# Side-chain substitutions in a minibinder against a MerR-family regulator

The site on this target, a MerR-family transcriptional regulator from the Terrabacteria group, posed a mixed chemical problem. Its helices presented aromatic and aliphatic side chains among lysines and arginines, with further arginines on neighbouring strands. A binder had to cover the nonpolar surface while accommodating the surrounding positive charge.

Target sequence: MRIGQLAAASGVTTKAIRFYEKAGVLPAPARQASGYRQYDHGAIERLAFVRAAQAAGLTLRQITDVVSARENSGPPCQHVVDLLEQHAGSLERRIAELTALLAQVRRLGHRATTLDPAQCHPSQVCHVIPPSDVGTPSS

Starting 91-residue minibinder: NDPYPMDIEIIIAPNIIIILIETKHPDAEQIAMDLAKETAGELVAAGEYDKEVYVFIIDDADADKAYEVFVYAFVDENGEVTITMEVTKAN

Here is the predicted structure of the unmutated complex.
Amino acid sequence: MRIGQLAAASGVTTKAIRFYEKAGVLPAPARQASGYRQYDHGAIERLAFVRAAQAAGLTLRQITDVVSARENSGPPCQHVVDLLEQHAGSLERRIAELTALLAQVRRLGHRATTLDPAQCHPSQVCHVIPPSDVGTPSS
Amino acid sequence: NDPYPMDIEIIIAPNIIIILIETKHPDAEQIAMDLAKETAGELVAAGEYDKEVYVFIIDDADADKAYEVFVYAFVDENGEVTITMEVTKAN
């Protein structure tokens, strides 16, 4: 199928299809004698996988590694499982960080309900937020 | 009226930002580099790291010609912010 037909079938724009081809997550298509790109129906499944993997939080480099493993060597199922487990671990770490941050924001909010707002001055930092000693690095 | 119109699409996912631009602009590569740097700088200022940023520009005058800028910001072993940039031209 041509790139426009692939875009309609996959819900991915032609610009994005060209980007995914360049990035190596979609195999380079055959060219017809007319010079048009010719994609097979496997491209629809590949784009659906790429979109789902991005939505699940995989980076494009991780997705490329998964795609290359399926095409080149080794048991592709185990490589995918290992990658997904690494990603789940990253998500768990991020959840723990956000949970700790949420708890801190809630503690500061509770402290604010016990402070007199009239003692805050526009020219100084509010005493609700203590300087630089929290576990989360400031950027 | 615009001699170099830009057709822009942005894809945002939890760990990826992709900016897709179709344009004939003669400075397309510099535009891609500036936008990638600006996007990475905004993420760093927001405290967001370990995200892939892609700016992919298709040169409308040559449909097979494309510019890709990849930027990645992370906190290194010393606690310092590092921003890497890679530029790739399609042949």

All structures and binding outcomes were computed, and none was measured experimentally. Each trial made substitutions in the best binder so far, termed the reference, and was compared with it.

## Trial 1. Binder positions 16 and 58

Isoleucine 16 was changed to tyrosine and isoleucine 58 to glutamine. Predicted binding was essentially unchanged, and the starting design remained the reference. In the second strand, Tyr16 preserved the contacts with target Gln54, Thr59 and Leu60 and added a hydrogen bond to Gln54. In the third strand, Gln58 kept target Arg18 but lost Lys15. Gains and losses may have cancelled.

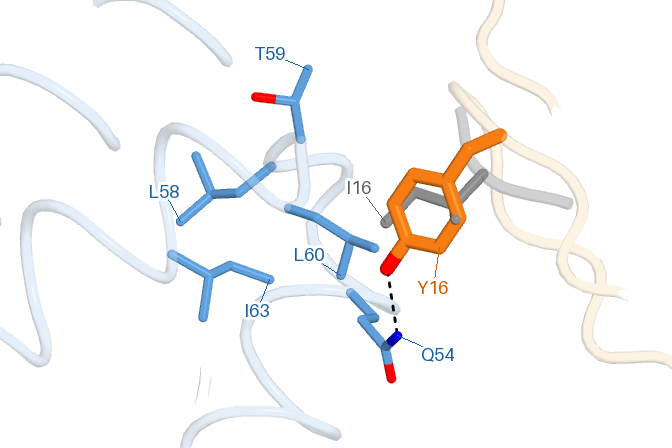
Isoleucine 16 to tyrosine near target Gln54, Thr59 and Leu60, with the old side chain gray, the new one orange and target residues blue. Here and below, any dashes link polar atoms that lie close in one sampled model; the text follows the consensus of the predictions, so the two can differ.

## Trial 2. Binder position 20

Leucine 20 to methionine was flagged for a predicted loss of affinity and was discarded. Both side chains reached from the second strand to target Lys15, Ala16 and Phe19, so the contacts did not explain the loss. The longer, more flexible methionine may have fitted less well.

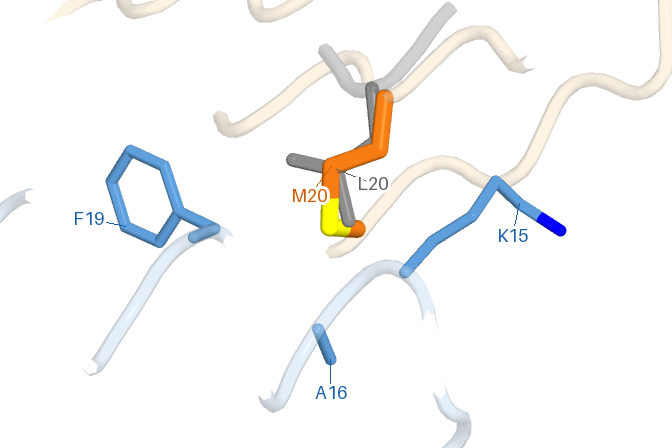
Leucine 20 to methionine beside target Lys15, Ala16 and Phe19.

## Trial 3. Binder position 52

Once glutamate 52 was changed to methionine, the predicted interaction weakened sharply, and the variant was dropped. From the third strand, Glu52 had hydrogen-bonded to target Thr59 and the backbone of Leu60 and Arg61. Methionine has no carboxylate to accept such bonds, a plausible cause, although the variant could not be placed reliably on the target.

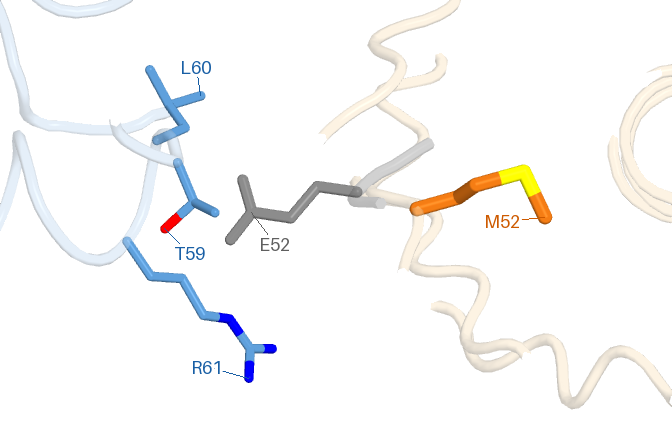
Glutamate 52 to methionine, overlaid on the reference pose, near target Thr59, Leu60 and Arg61.

## Trial 4. Binder positions 11 and 13

Isoleucine 11 was changed to valine and alanine 13 to glycine. Predicted binding declined, and neither was kept. Val11 lost a marginal contact with target Ala16 and Tyr20, while Gly13 only grazed target Gln54, against which alanine had rested. Binder Ile16 also lost target Gln54 and Thr59. Trimming the first strand probably loosened the fit, but the two effects could not be separated.

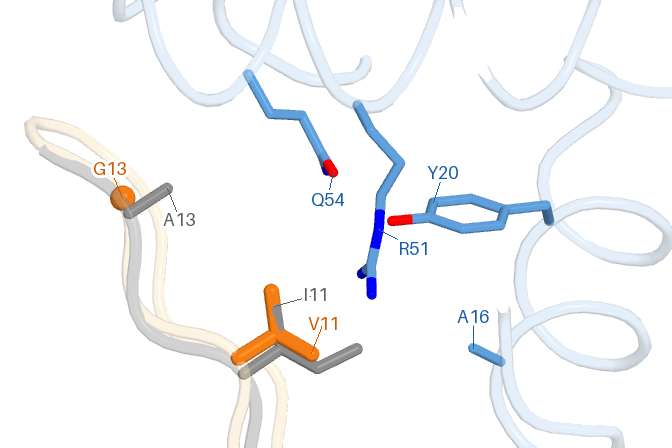
Isoleucine 11 to valine and alanine 13 to glycine, with target Ala16, Tyr20, Arg51 and Gln54.

## Trial 5. Binder position 7

Aspartate 7 to glutamate registered as a predicted gain in affinity and gave the new reference. In the first strand, Asp7 had formed a salt bridge with target Lys15, which Glu7 scarcely reached. Meanwhile, binder loop residue Ala61 settled against target Thr14 and Lys15 and hydrogen-bonded through its backbone to Arg18. The benefit may therefore have been indirect.

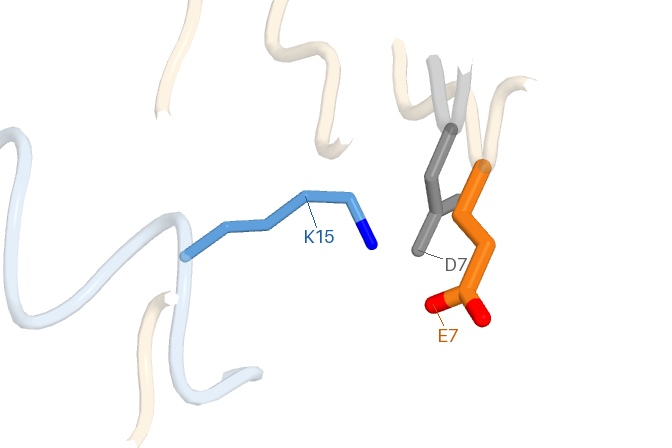
Aspartate 7 to glutamate beside target Lys15.

## Trial 6. Binder positions 14 and 64

With proline 14 changed to isoleucine and aspartate 64 to asparagine, the modelled interaction became much weaker, and both were rejected. No reliable binding arrangement emerged. Pro14 had rested against target Gly57, while Asp64, in another loop, had contacted target Tyr36 and hydrogen-bonded through its backbone to Arg37. Losing either proline's rigidity or a negative charge near arginines could have been responsible.

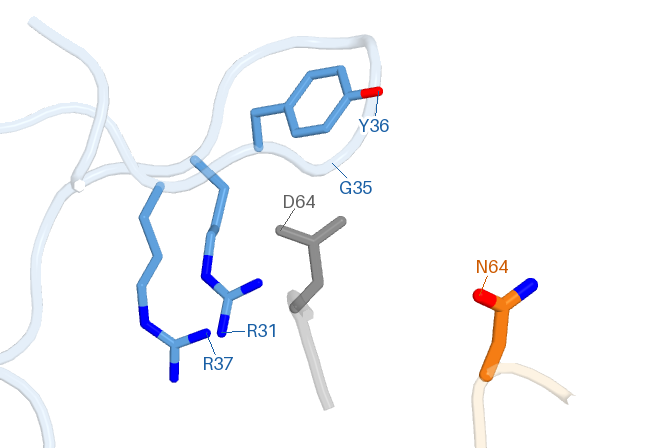
Aspartate 64 to asparagine, overlaid on the reference pose, near target Arg31, Gly35, Tyr36 and Arg37.

## Trial 7. Binder position 64

Aspartate 64 was changed to glutamate. The predicted outcome was no appreciable change, so the reference stood. The longer side chain added salt bridges with target Arg31 and Arg37, a contact with Gly35 and a hydrogen bond to the Arg37 backbone. Exposed salt bridges compete with water, which may explain why these additions brought no clear advantage.

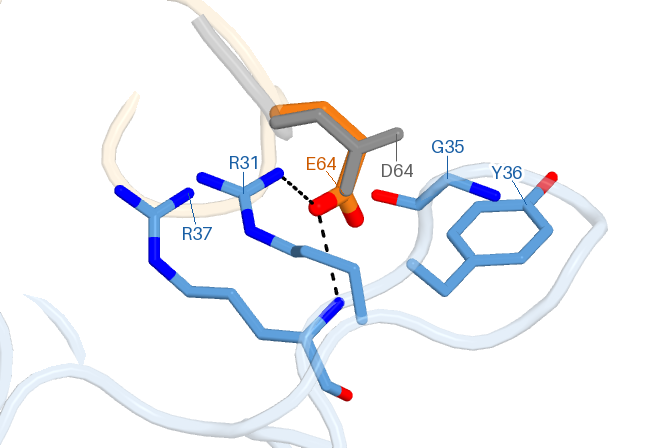
Aspartate 64 to glutamate among target Arg31, Gly35, Tyr36 and Arg37.

## Trial 8. Binder position 68

Glutamate 68 to glutamine appeared neutral for predicted affinity and was not adopted. In the fourth strand, Glu68 had formed salt bridges with target Arg18 and Lys22, whereas the uncharged amide only brushed them. These ion pairs were apparently dispensable.

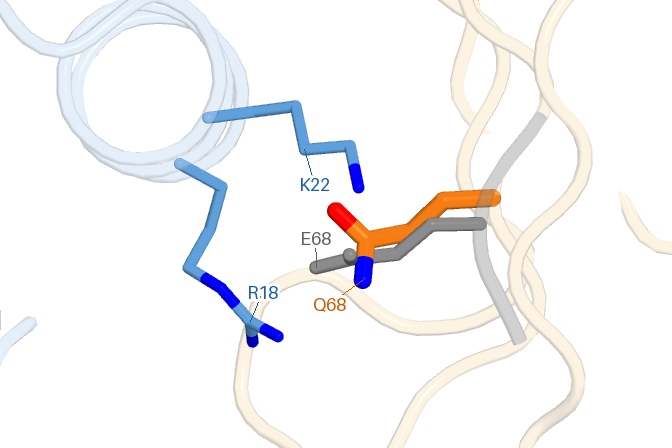
Glutamate 68 to glutamine beside target Arg18 and Lys22.

## Trial 9. Binder positions 20 and 65

After leucine 20 was changed to valine and lysine 65 to arginine, the modelled interaction persisted at about the same strength. The reference was retained. Val20 lost target Ala16 but kept Lys15 and Phe19. Loop position 65 stayed positively charged and only marginally in contact with target Arg37.

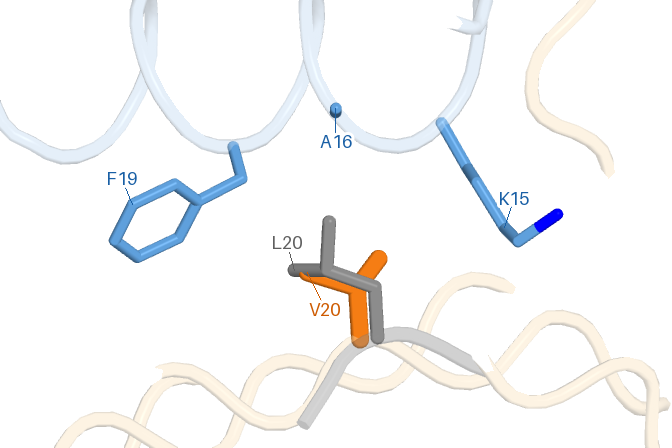
Leucine 20 to valine with target Lys15, Ala16 and Phe19.

## Trial 10. Binder position 52

Glutamate 52 was changed to valine. Predicted binding fell steeply, and the variant, which had no dependable placement, was discarded. In the current reference, Glu52 lay against target Thr59 without its earlier hydrogen bonds, so present contacts explained little. Still, the similar result with methionine suggested that this position needed a polar, perhaps acidic, side chain.

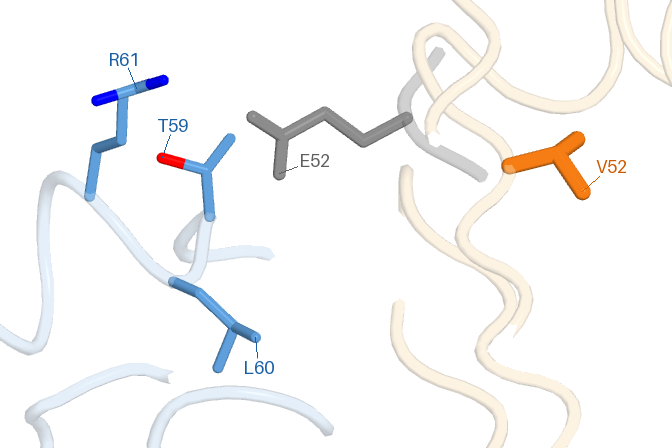
Glutamate 52 to valine, overlaid on the reference pose, near target Thr59, Leu60 and Arg61.

## Trial 11. Binder position 1

Asparagine 1 to glycine had no evident effect on predicted affinity and was not kept. Neither terminal residue made lasting contact with the target. A salt bridge appeared between binder Glu7 and target Lys15, without apparent benefit.

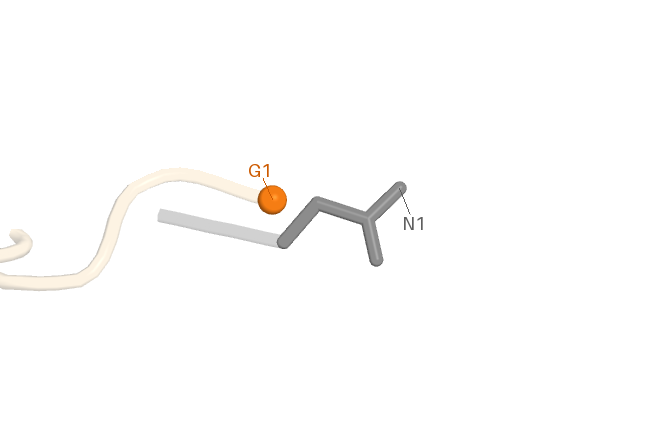
Asparagine 1 to glycine, with no target residue close enough to draw.

## Trial 12. Binder position 20

When leucine 20 to valine was introduced alone, the predicted interaction held steady, as did the reference. Val20 again retained target Lys15 and Phe19 while losing Ala16. This position thus seemed to tolerate a shorter branched side chain better than the unbranched methionine.

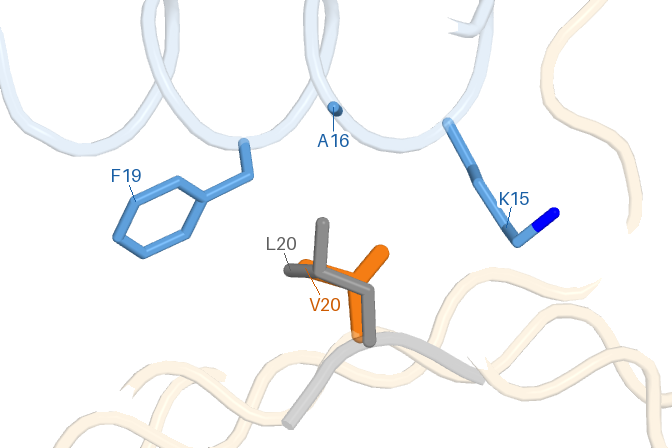
Leucine 20 to valine beside target Lys15, Ala16 and Phe19.

## Trial 13. Binder positions 8 and 85

Isoleucine 8 was changed to valine and methionine 85 to leucine. Computed binding stayed about level, and neither was carried forward. Position 8, in the first strand, only skimmed target Lys15 before and after, and position 85, in the fifth, made no persistent target contact. Both conservative substitutions lay outside the main interface.

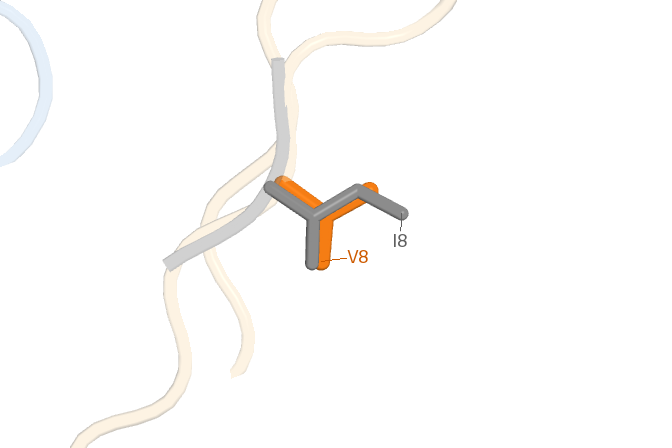
Isoleucine 8 to valine, with no target residue near enough to show.

## Trial 14. Binder position 56

Phenylalanine 56 to valine signalled a large predicted loss of affinity and was rejected. The ring had extended from the third strand across target Arg18, Phe19 and Lys22, whereas valine reached only Phe19. Binder Ile58 and Glu68 also lost target Arg18, and binder Phe70 lost target Ala23. A broad aromatic face probably suited both the target's ring and the aliphatic stems of its basic residues.

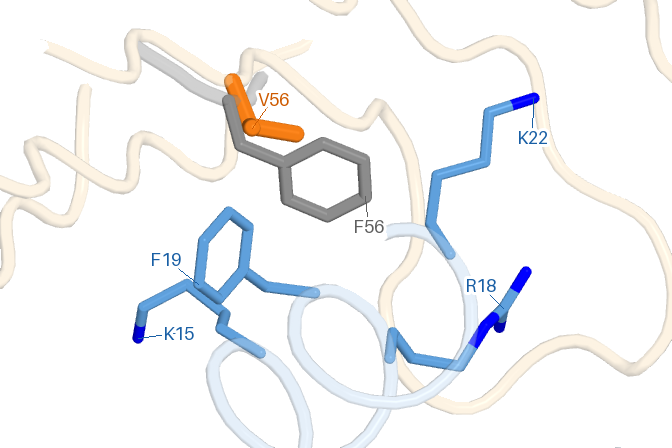
Phenylalanine 56 to valine with target Lys15, Arg18, Phe19 and Lys22.

## Trial 15. Binder position 66

Once alanine 66 was changed to leucine, the modelled interaction weakened greatly, and the variant was set aside. This loop alanine had lightly touched target Arg18. Leu66 instead met target Phe19, Lys22 and Ala23 in a shifted binding arrangement, in which binder Ala61 lost target Thr14 and Lys15. The added bulk probably displaced a better fit.

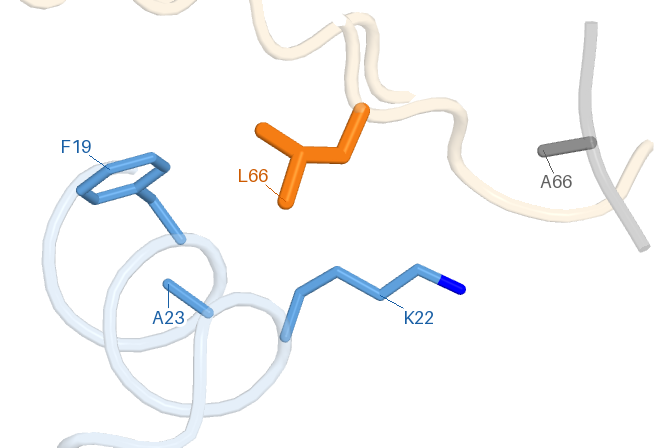
Alanine 66 to leucine, with the earlier binder overlaid on the new pose, near target Phe19, Lys22 and Ala23.

## Trial 16. Binder positions 13 and 64

Alanine 13 was changed to aspartate and aspartate 64 to glutamate. Predicted binding improved, and this variant became the reference. Asp13 kept the contact with target Gln54 and added a hydrogen bond to it, while Glu64 again formed salt bridges with target Arg31 and Arg37. Because Glu64 alone had been neutral, the gain presumably involved Asp13, either independently or together with Glu64.

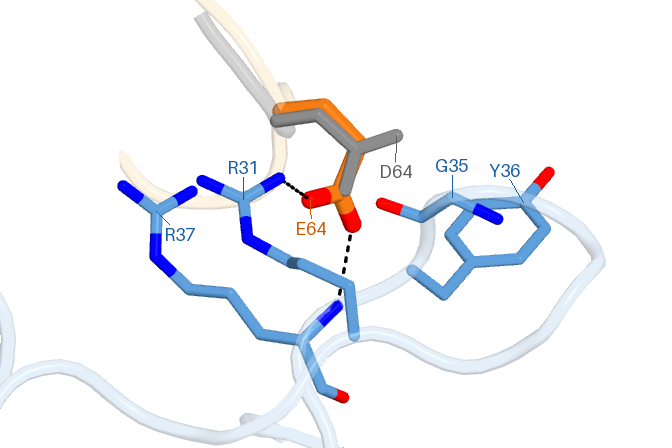
Aspartate 64 to glutamate near target Arg31, Gly35, Tyr36 and Arg37.

## Trial 17. Binder positions 7 and 16

Glutamate 7 to aspartate together with isoleucine 16 to threonine left predicted affinity about the same, and neither was adopted. Asp7 restored the salt bridge with target Lys15. The smaller, more polar Thr16 kept only slight contact with target Gln54, Thr59 and Leu60, and binder Asp13 lost its hydrogen bond to Gln54. The contacts did not reveal whether these effects offset each other or were all minor.

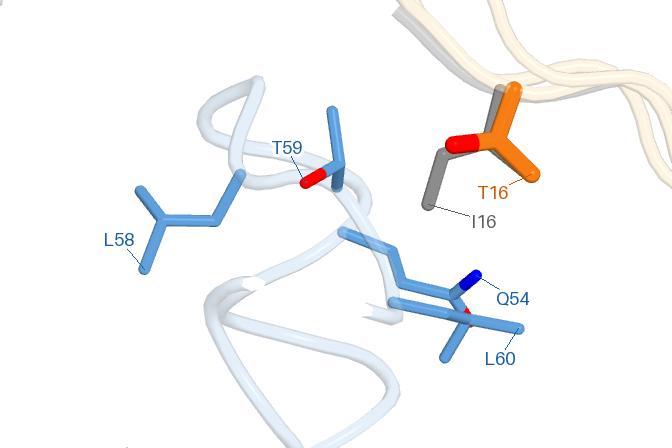
Isoleucine 16 to threonine with target Gln54, Leu58, Thr59 and Leu60.

## The final design and the preferences of the target

The best design, from trial 16, carried aspartate 7 to glutamate, alanine 13 to aspartate and aspartate 64 to glutamate. It was predicted to bind far better than the starting design, and its interface was modelled with confidence.

Final sequence: NDPYPMEIEIIIDPNIIIILIETKHPDAEQIAMDLAKETAGELVAAGEYDKEVYVFIIDDADAEKAYEVFVYAFVDENGEVTITMEVTKAN

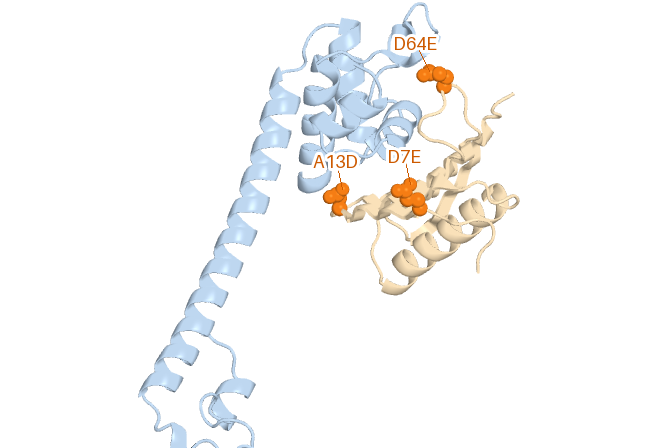
The final complex, with the target pale blue, the binder pale orange and side chains differing from the start as orange spheres.

The predictions favored a nonpolar sheet face over target Phe19 and Leu60, formed by binder Ile16, Ile18, Leu20, Tyr54, Phe56 and Phe70. Among the positions tested, 56 called for a large side chain such as phenylalanine, and 20 accepted leucine or valine. Position 16 appeared more permissive, although it was only varied in pairs.

At the edges, the predictions favored glutamate at binder position 52, beside target Thr59, and a small residue at 66. Glutamate at 7 was also preferred, as was aspartate at 13, facing target Gln54, when paired with glutamate at 64, facing target Arg31 and Arg37. Extra salt bridges alone did not reliably improve predicted binding.

The substitutions to avoid, according to the predictions, were nonpolar residues at 52, valine at 56, leucine at 66 and methionine at 20, along with shortening 11 and 13 together or replacing Pro14 while neutralizing 64.